The target is a Rap1a/Tai family immunity protein from Rhodocyclales, possibly a single domain of it.

Target sequence: MNLNGVDFLAAWTHTEPAIRERAQLYLLGVMDASEGRAWCSYSRAKSITLHELVFASLRKTSPARLQQRASLLIESALRSSLPCKVKT

Starting antibody Fv, numbered sequentially along each chain: VH: EVQLVESGGGVVQPGGSLRLSCAASGFTFDFSLESWIRQAPGKGLEWVSGIIVDYDFTYYRDSVKGRFTISRDNSRKTLYLQMNSLRAEDTAVYYCARRQLSGFVSPQEVYWGQGTTVTVSS VL: DIVMTQTPLSLPVTPGEPASISCRSNQDLLDEDGGDYLEWYLQKPGQSPRLLIYKASNRASGVPDRFSGSGAGTDFTLRISRVEAEDVGVYYCMQDVQTPATFGQGTKVDIK

The two are predicted to dock like this:
């Protein structure tokens, strides 16, 4: 594990634009890798809405949980708002 | 010895202000969550505010947002709670608490101060 | 906010006998890795609270093994296998899965 939630959130809110861009690319990478698996789908929300959902979720996440891997926290946030349908 | 010592409590009229302090000593690791938890007379515990040491992430319960400001002076290892626009319902013993954060490992210990009393009455 | 409900609110006990306290949340406390962010605290008379259990079932440092936590999701239990006189006080459960952290109402444990 290389990036926890608190470090990711710090990068995403950093004053330096280049650091914020790295966090945004990390977020995009996690979204692309998990779409259709952990959450569904790009067709249900605009990109800005997805970023806002993840940000709001992380700011509400307890500090104890923010120690977890950022990718897992991002997936959890998206799953909570945009769950995949259960197959029958 | 690990210690948290609160101070700054007192009696104040509604609408008034107080600043609480929590001095930390004996800790060898600074990556931590520091929080204010309060307990009204005869009531249960209520989390009020928290700050992650070394990051600028602050947290508030809704009923105190805009009125209370948590901050920390890292060089003095002292946590503060600036309380403005105080109301009768803010009357409580205020505890500071410290939990060590350590990556993916859950905190094993939480330390509490002995509390400082805030009374808001006309 | 996540609501934590404790039962019973008052628990008279006889030393040497077991005791248990229930805590229920209105939302799942499970984290991404399968652990539950539920803690138990004891506030002895005239003292500050003390952590007993973290992550639902792990004893904090220095906590006697007569205390145990169990449960998952939304339903949790604190058990004291043999109550001692020093165990009197108010027990609180707390969720730490999201802010604000929230406590149950407390269970006052006292000697009969």
């Amino acid at each position: 594990m290389n990036l926890n939630g608190v470090d990711f959130l710090a990068a995403w809110t950093h004053t330096e634009p280049a650091i914020r861009e790295r966090a945004q690319l990390y977020l995009l990478g996690v979204m692309d890798a998990s779409e259709g698996r952990a959450w569904c789908s790009y067709s249900r929300a605009k990109s800005i809405t997805l970023h806002e959902l993840v940000f709001a979720s992380l700011r509400k996440t307890s500090p104890a949980r923010l120690q977890q891997r950022a990718s897992l926290l991002i997936e959890s946030a998206l799953r909570s708002s945009l769950p995949c349908k259960v197959k029958t | 010895e690990v210690q948290l010592v609160e101070s700054g409590g007192g009696v104040v009229q509604p609408g008034g202000s107080l600043r609480l302090s929590c001095a930390a000593s004996g800790f060898t690791f600074d990556f931590s969550l520091e929080s204010w938890i309060r307990q009204a007379p005869g009531k249960g515990l209520e989390w009020v505010s928290g700050i992650i040491v070394d990051y600028d992430f602050t947290y508030y319960r809704d009923s105190v947002k805009g009125r209370f400001t948590i901050s920390r002076d890292n060089s003095r290892k002292t946590l503060y709670l600036q309380m403005n626009s105080l109301r009768a319902e803010d009357t409580a013993v205020y505890y500071c608490a410290r939990r060590q954060l350590s990556g993916f490992v859950s905190p094993q210990e939480v330390y509490w101060g002995q509390g400082t009393t805030v009374t808001v009455s006309s | 906010d996540i609501v934590m409900t404790q039962t019973p609110l008052s628990l008279p006990v006889t030393p040497g006998e077991p005791a248990s306290i229930s805590c229920r949340s209105n939302q799942d406390l499970l984290d991404e890795d399968g652990g539950d962010y539920l803690e138990w605290y004891l506030q002895k008379p005239g003292q500050s609270p003390r952590l007993l259990i973290y992550k639902a079932s792990n004893r904090a440092s220095g906590v006697p093994d007569r205390f145990s936590g169990s449960g998952a999701g939304t339903d949790f239990t604190l058990r004291i296998s043999r109550v001692e006189a020093e165990d009197v006080g108010v027990y609180y459960c707390m969720q730490d899965v999201q802010t604000p952290a929230t406590f149950g109402q407390g269970t006052k444990v006292d000697i009969k």

Nothing here is measured experimentally; structures and binding effects alike are computational predictions.

## Trial 1

Heavy F31M + heavy F57I + heavy L101S + light V97A on the target: probable severe impairment relative to the starting design, our incumbent. Originally, heavy F31 and F57 share target V6, heavy L101 lies against target Q67, and light V97 against target R65. The variant cannot be placed reliably, so lost nonpolar contact is only an inferred cause.

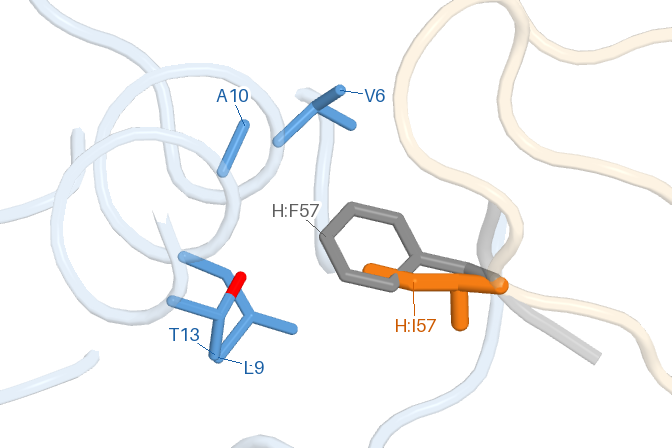
Heavy F57I beside target V6, L9, A10 and T13, with the old side chain gray, the new one orange and target residues blue. The close-ups each come from a single predicted structure, whose polar contacts are dashed; a bond that most other predictions lack is treated as absent in the text.

## Trial 2

Status of light E32Y + light D33N: predicted affinity sharply diminished versus the incumbent. Light E32 has no stable partner beforehand, and light D33 only grazes target Q68 and L72. These contacts do not explain the loss, and the variant's position is uncertain.

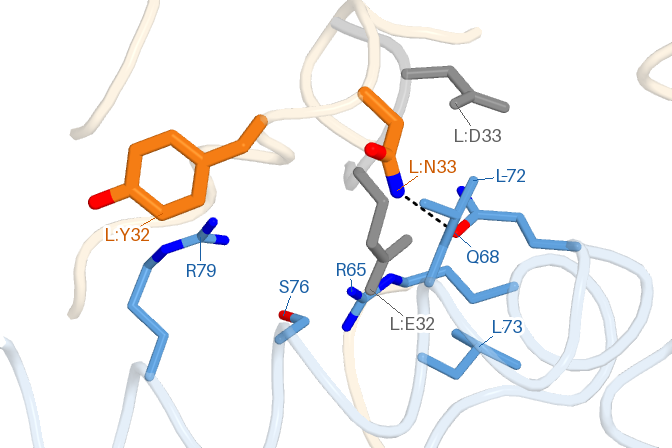
Light D33N and E32Y near target Q68, L72, S76 and R79.

## Trial 3

The binder with heavy T58D + light V97E is a much weaker predicted hit than the incumbent. Heavy T58 makes a backbone hydrogen bond to target R59, while light V97 bonds to target S62 and R65 and rests against the latter. No dependable complex emerges with the acids: nearby arginines do not guarantee salt bridges.

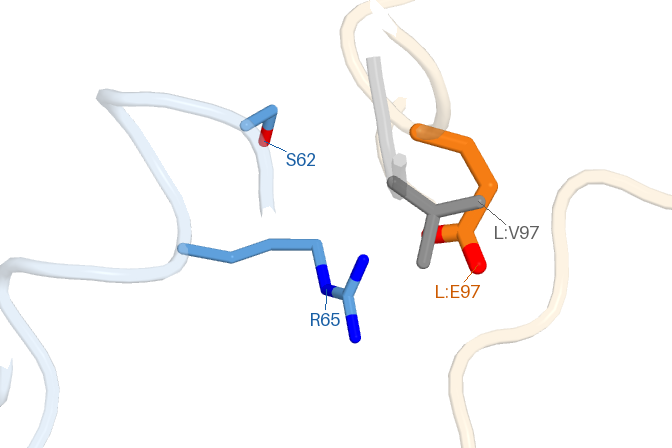
Light V97E beside target S62 and R65.

## Trial 4

Introduce heavy F57Y + heavy L101H and what you get is a steep decline in predicted binding. Heavy F57 covers target V6, L9 and A10, and heavy L101 meets target Q67. Both edits add polar groups that may be costly to bury, though the new contacts are unresolved.

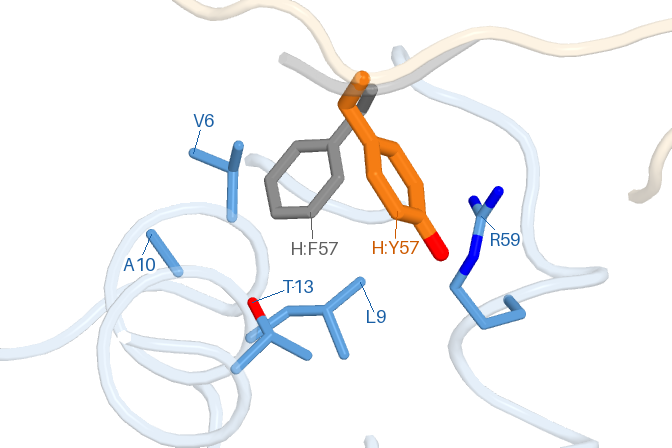
Heavy F57Y, superimposed on the earlier pose, near target V6, L9 and A10.

## Trial 5

Heavy S102T + light D96T on the target: a probable wash, so the incumbent stays. The positions keep their hydrogen bonds to target Q67 and S62, respectively. Both bonds use the binder's backbone, which may explain the tolerance. Elsewhere, contacts appear with target N4, S62 and A64, while heavy F57 leaves target V6.

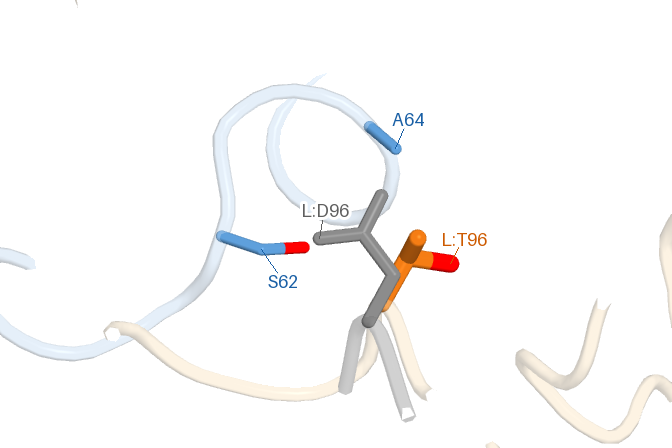
Light D96T beside target S62 and A64.

## Trial 6

Status of heavy G103T + light Y37E: predicted affinity greatly diminished. The heavy G103 backbone bonds to target Q67; light Y37 covers target A64 and R65 and bonds to target Q68. With no trustworthy new structure, crowding at the glycine and loss of the ring both remain plausible causes.

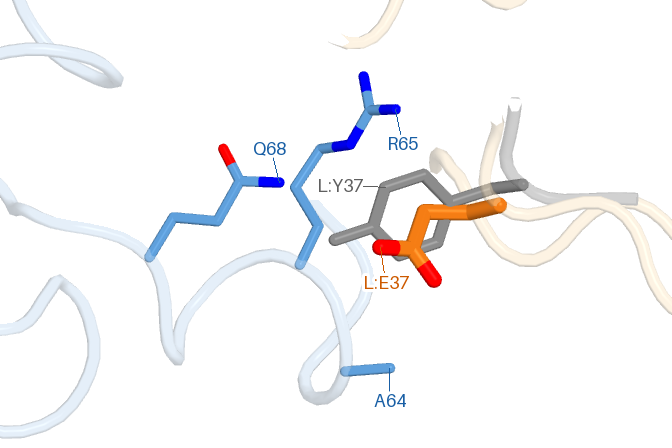
Light Y37E beside target A64, R65 and Q68.

## Trial 7

The binder with heavy Y55R + light Y37F is predicted to be a comparable hit, and the incumbent stays. Heavy R55 trades a hydrogen bond to target D7 for a salt bridge and releases target A10. Light F37 loses the bond to target Q68 but still covers target A64 and R65, suggesting that the ring matters more than the hydroxyl.

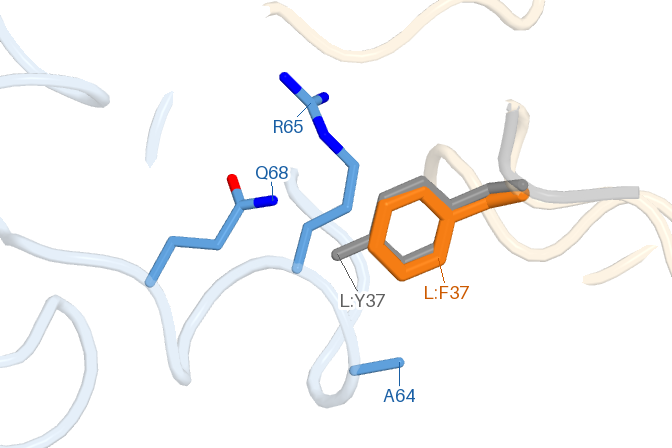
Light Y37F beside target A64, R65 and Q68.

## Trial 8

Introduce heavy L101H + light D31T + light D33Y + light V97L and predicted binding falls far. In the incumbent, both aspartates merely brush target Q68, whereas heavy L101 and light V97 sit against target Q67 and R65, respectively. The variant finds no convincing placement, and no single edit can be blamed.

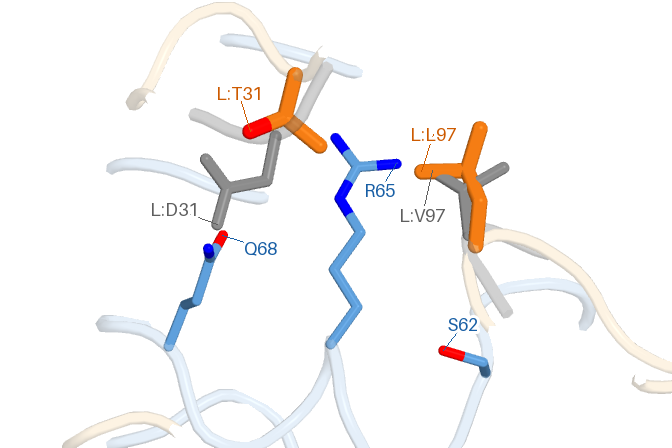
Light V97L and D31T near target S62, R65 and Q68.

## Trial 9

Heavy F31Y + heavy Y55S + heavy S102T + light D33S on the target: a probable wash, not carried forward. Heavy Y31 and S55 only skim target V6, and the bond from heavy position 55 to target D7 disappears. Heavy T102 keeps its backbone bond, and light S33 stays peripheral. The heavy Y55 ring appears dispensable here.

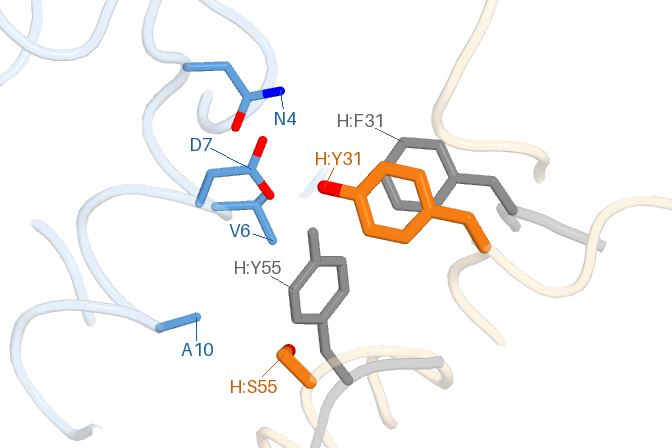
Heavy Y55S and F31Y near target N4, V6, D7 and A10.

## Trial 10

Status of heavy Y55F + heavy G103R: predicted affinity severely diminished. Phenylalanine lacks the hydroxyl that bonds to target D7, and arginine adds bulk where the backbone meets target Q67. The new contacts are unknown, but earlier tolerance at heavy position 55 makes the glycine edit the likelier cause.

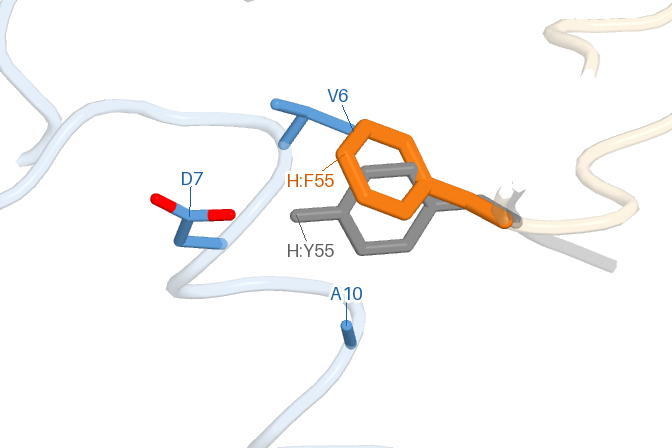
Heavy Y55F, superimposed on the earlier pose, near target V6, D7 and A10.

## Trial 11

The binder with heavy F57D + heavy L101F is a far weaker predicted hit. Aspartate would bring charge to the nonpolar patch of target V6, L9 and A10, and phenylalanine may not fit where leucine meets target Q67. Both are inferences, since the modelled complex is unreliable.

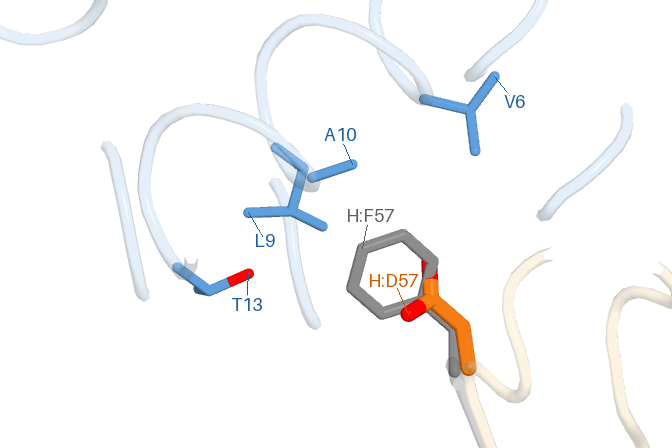
Heavy F57D, superimposed on the earlier pose, near target V6, L9 and A10.

## Trial 12

Introduce heavy Y55L + heavy F57I and what you get is an improvement in predicted binding, and a new incumbent. Heavy position 55 leaves target V6 and D7 to cover target L9 and A10, while heavy position 57 moves from that patch to target R59. Heavy Y59 and L101 gain hydrogen bonds, heavy T58 and S102 lose theirs, and heavy I52 leaves target P63. The smaller nonpolar pair may let the interface settle differently.

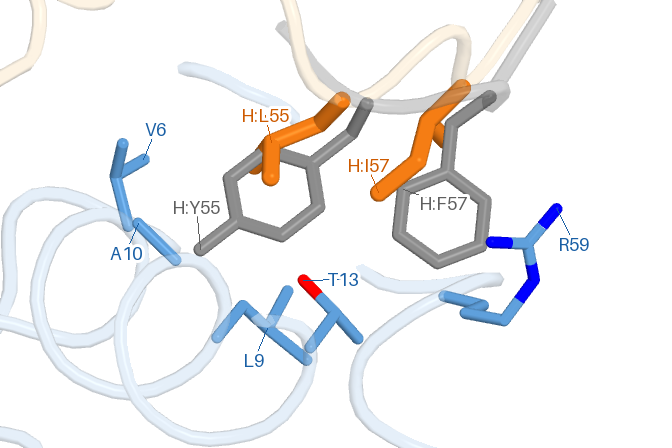
Heavy Y55L and F57I, with the old binder superimposed on the new pose, near target V6, L9, A10 and R59.

## Trial 13

Heavy L55V + heavy G103S on the target: probable major impairment. In the incumbent, heavy L55 reaches target L9 and A10, and the heavy G103 backbone now bonds to target N4 and D7. The variant's geometry is unclear, but every trial replacing this glycine has fared badly, hinting that the loop needs its small size or flexibility.

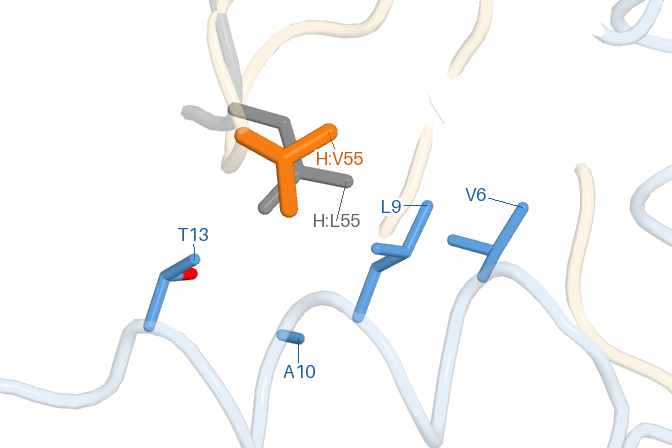
Heavy L55V near target V6, L9, A10 and T13.

## Trial 14

Status of heavy L33F + light V97F: predicted affinity improved, and both edits join the incumbent. Heavy F33 keeps leucine's contact with target P63. Light position 97, which had retained only a bond to target S62, again bonds to and lies along target R65. Heavy I52 gains target V6 and P63, although some other contacts lapse. Broad rings plausibly suit proline and the long arginine side chain, but their contributions cannot be separated.

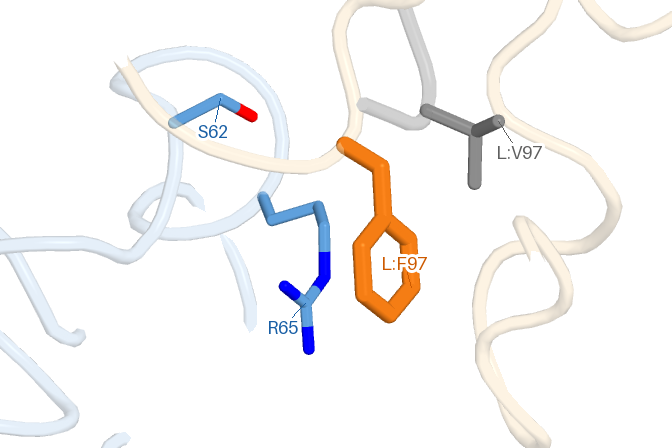
Light V97F beside target S62 and R65.

## Trial 15

The binder with heavy L101I + light Y37Q is a much weaker predicted hit. Heavy I101 still meets target P63 and Q67, while light Q37 keeps target R65 but loses target A64. Losing the ring or shifting the side-chain branch may spoil the fit, though such modest contact changes hardly account for the drop.

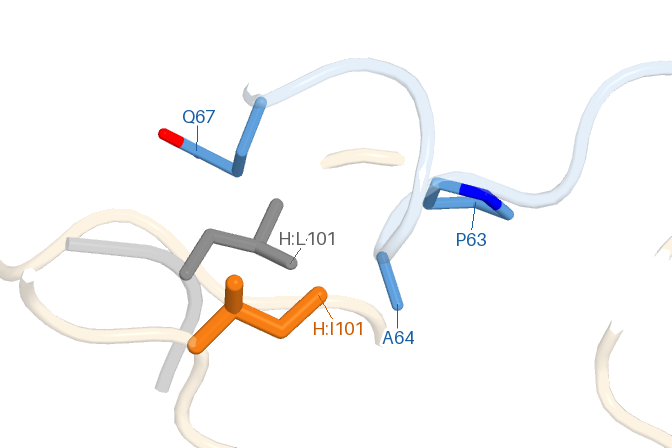
Heavy L101I beside target P63, A64 and Q67.

## Trial 16

Introduce heavy F31Y + heavy S102K + light E32V + light G35N and predicted binding improves; all four enter the incumbent. Heavy Y31 exchanges contact with target V6 for a hydrogen bond to target D7, a natural partner for a hydroxyl. Heavy K102 turns a glancing contact with target Q67 into a backbone bond. Light V32 gives up a salt bridge to target R79, and light position 35 remains without a partner. The new bonds may outweigh the losses, but no edit is tested alone.

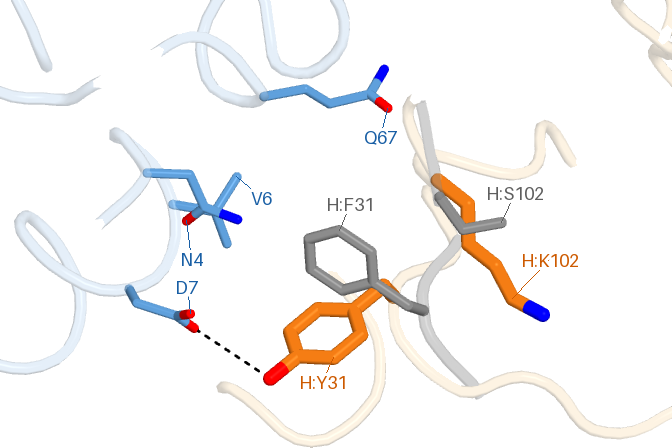
Heavy F31Y and S102K near target N4, V6, D7 and Q67.

## Trial 17

Heavy F33Q + heavy I52V + heavy Q100L + heavy L101S on the target: probable severe impairment. Heavy Q33 and V52 still touch target P63, but the valine no longer reaches target V6. Heavy S101 loses target P63 and Q67, heavy position 100 stays unengaged, and heavy Y31 loses its bond to target D7. Thinner nonpolar cover around the proline is a likely explanation.

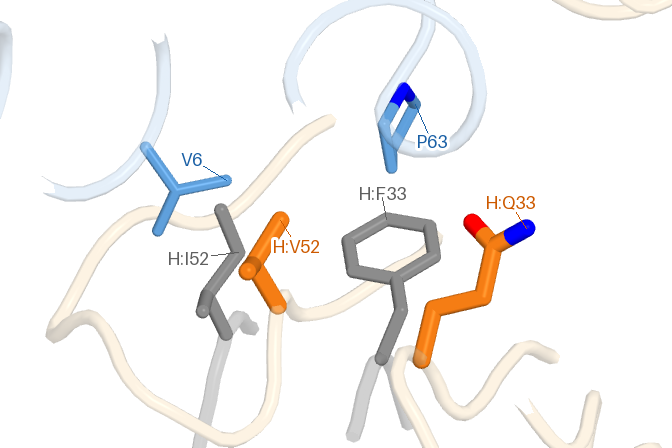
Heavy I52V and F33Q beside target V6 and P63.

## What this target wants

The best design carries heavy F31Y + L33F + Y55L + F57I + S102K and light E32V + G35N + V97F. It is predicted to bind far better than the start, with moderate confidence in its modelled interface.

Final sequence: VH: EVQLVESGGGVVQPGGSLRLSCAASGFTFDYSFESWIRQAPGKGLEWVSGIIVDLDITYYRDSVKGRFTISRDNSRKTLYLQMNSLRAEDTAVYYCARRQLKGFVSPQEVYWGQGTTVTVSS VL: DIVMTQTPLSLPVTPGEPASISCRSNQDLLDVDGNDYLEWYLQKPGQSPRLLIYKASNRASGVPDRFSGSGAGTDFTLRISRVEAEDVGVYYCMQDFQTPATFGQGTKVDIK

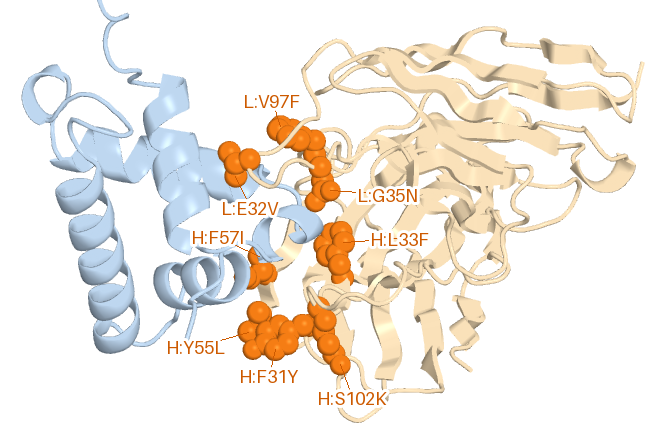
The whole final complex, with the target pale blue, the binder pale orange and side chains that differ from the start as orange spheres.

The predictions favor surrounding target P63 with aromatic and aliphatic side chains: heavy F33, I52, Y59 and L101. They favor medium-sized nonpolar residues at heavy positions 55 and 57 against target L9 and A10, and a hydrogen-bonding tyrosine at heavy position 31 for target D7. Rings at light positions 37 and 97 suit target R65, which also forms a salt bridge with light D31.

Backbone hydrogen bonds complete the interface. Heavy positions 101 to 103 hold target Q67, while heavy T58 and light D96, F97 and T99 engage the stretch from target R59 to S62. Side chains seem freer to vary at heavy position 102 and light position 96.

The predictions disfavor replacing heavy L101 or G103, removing the ring at light position 37, adding polarity at heavy position 57, and placing acids at heavy position 58 or light position 97. Because every trial combines edits, each of these preferences remains an inference.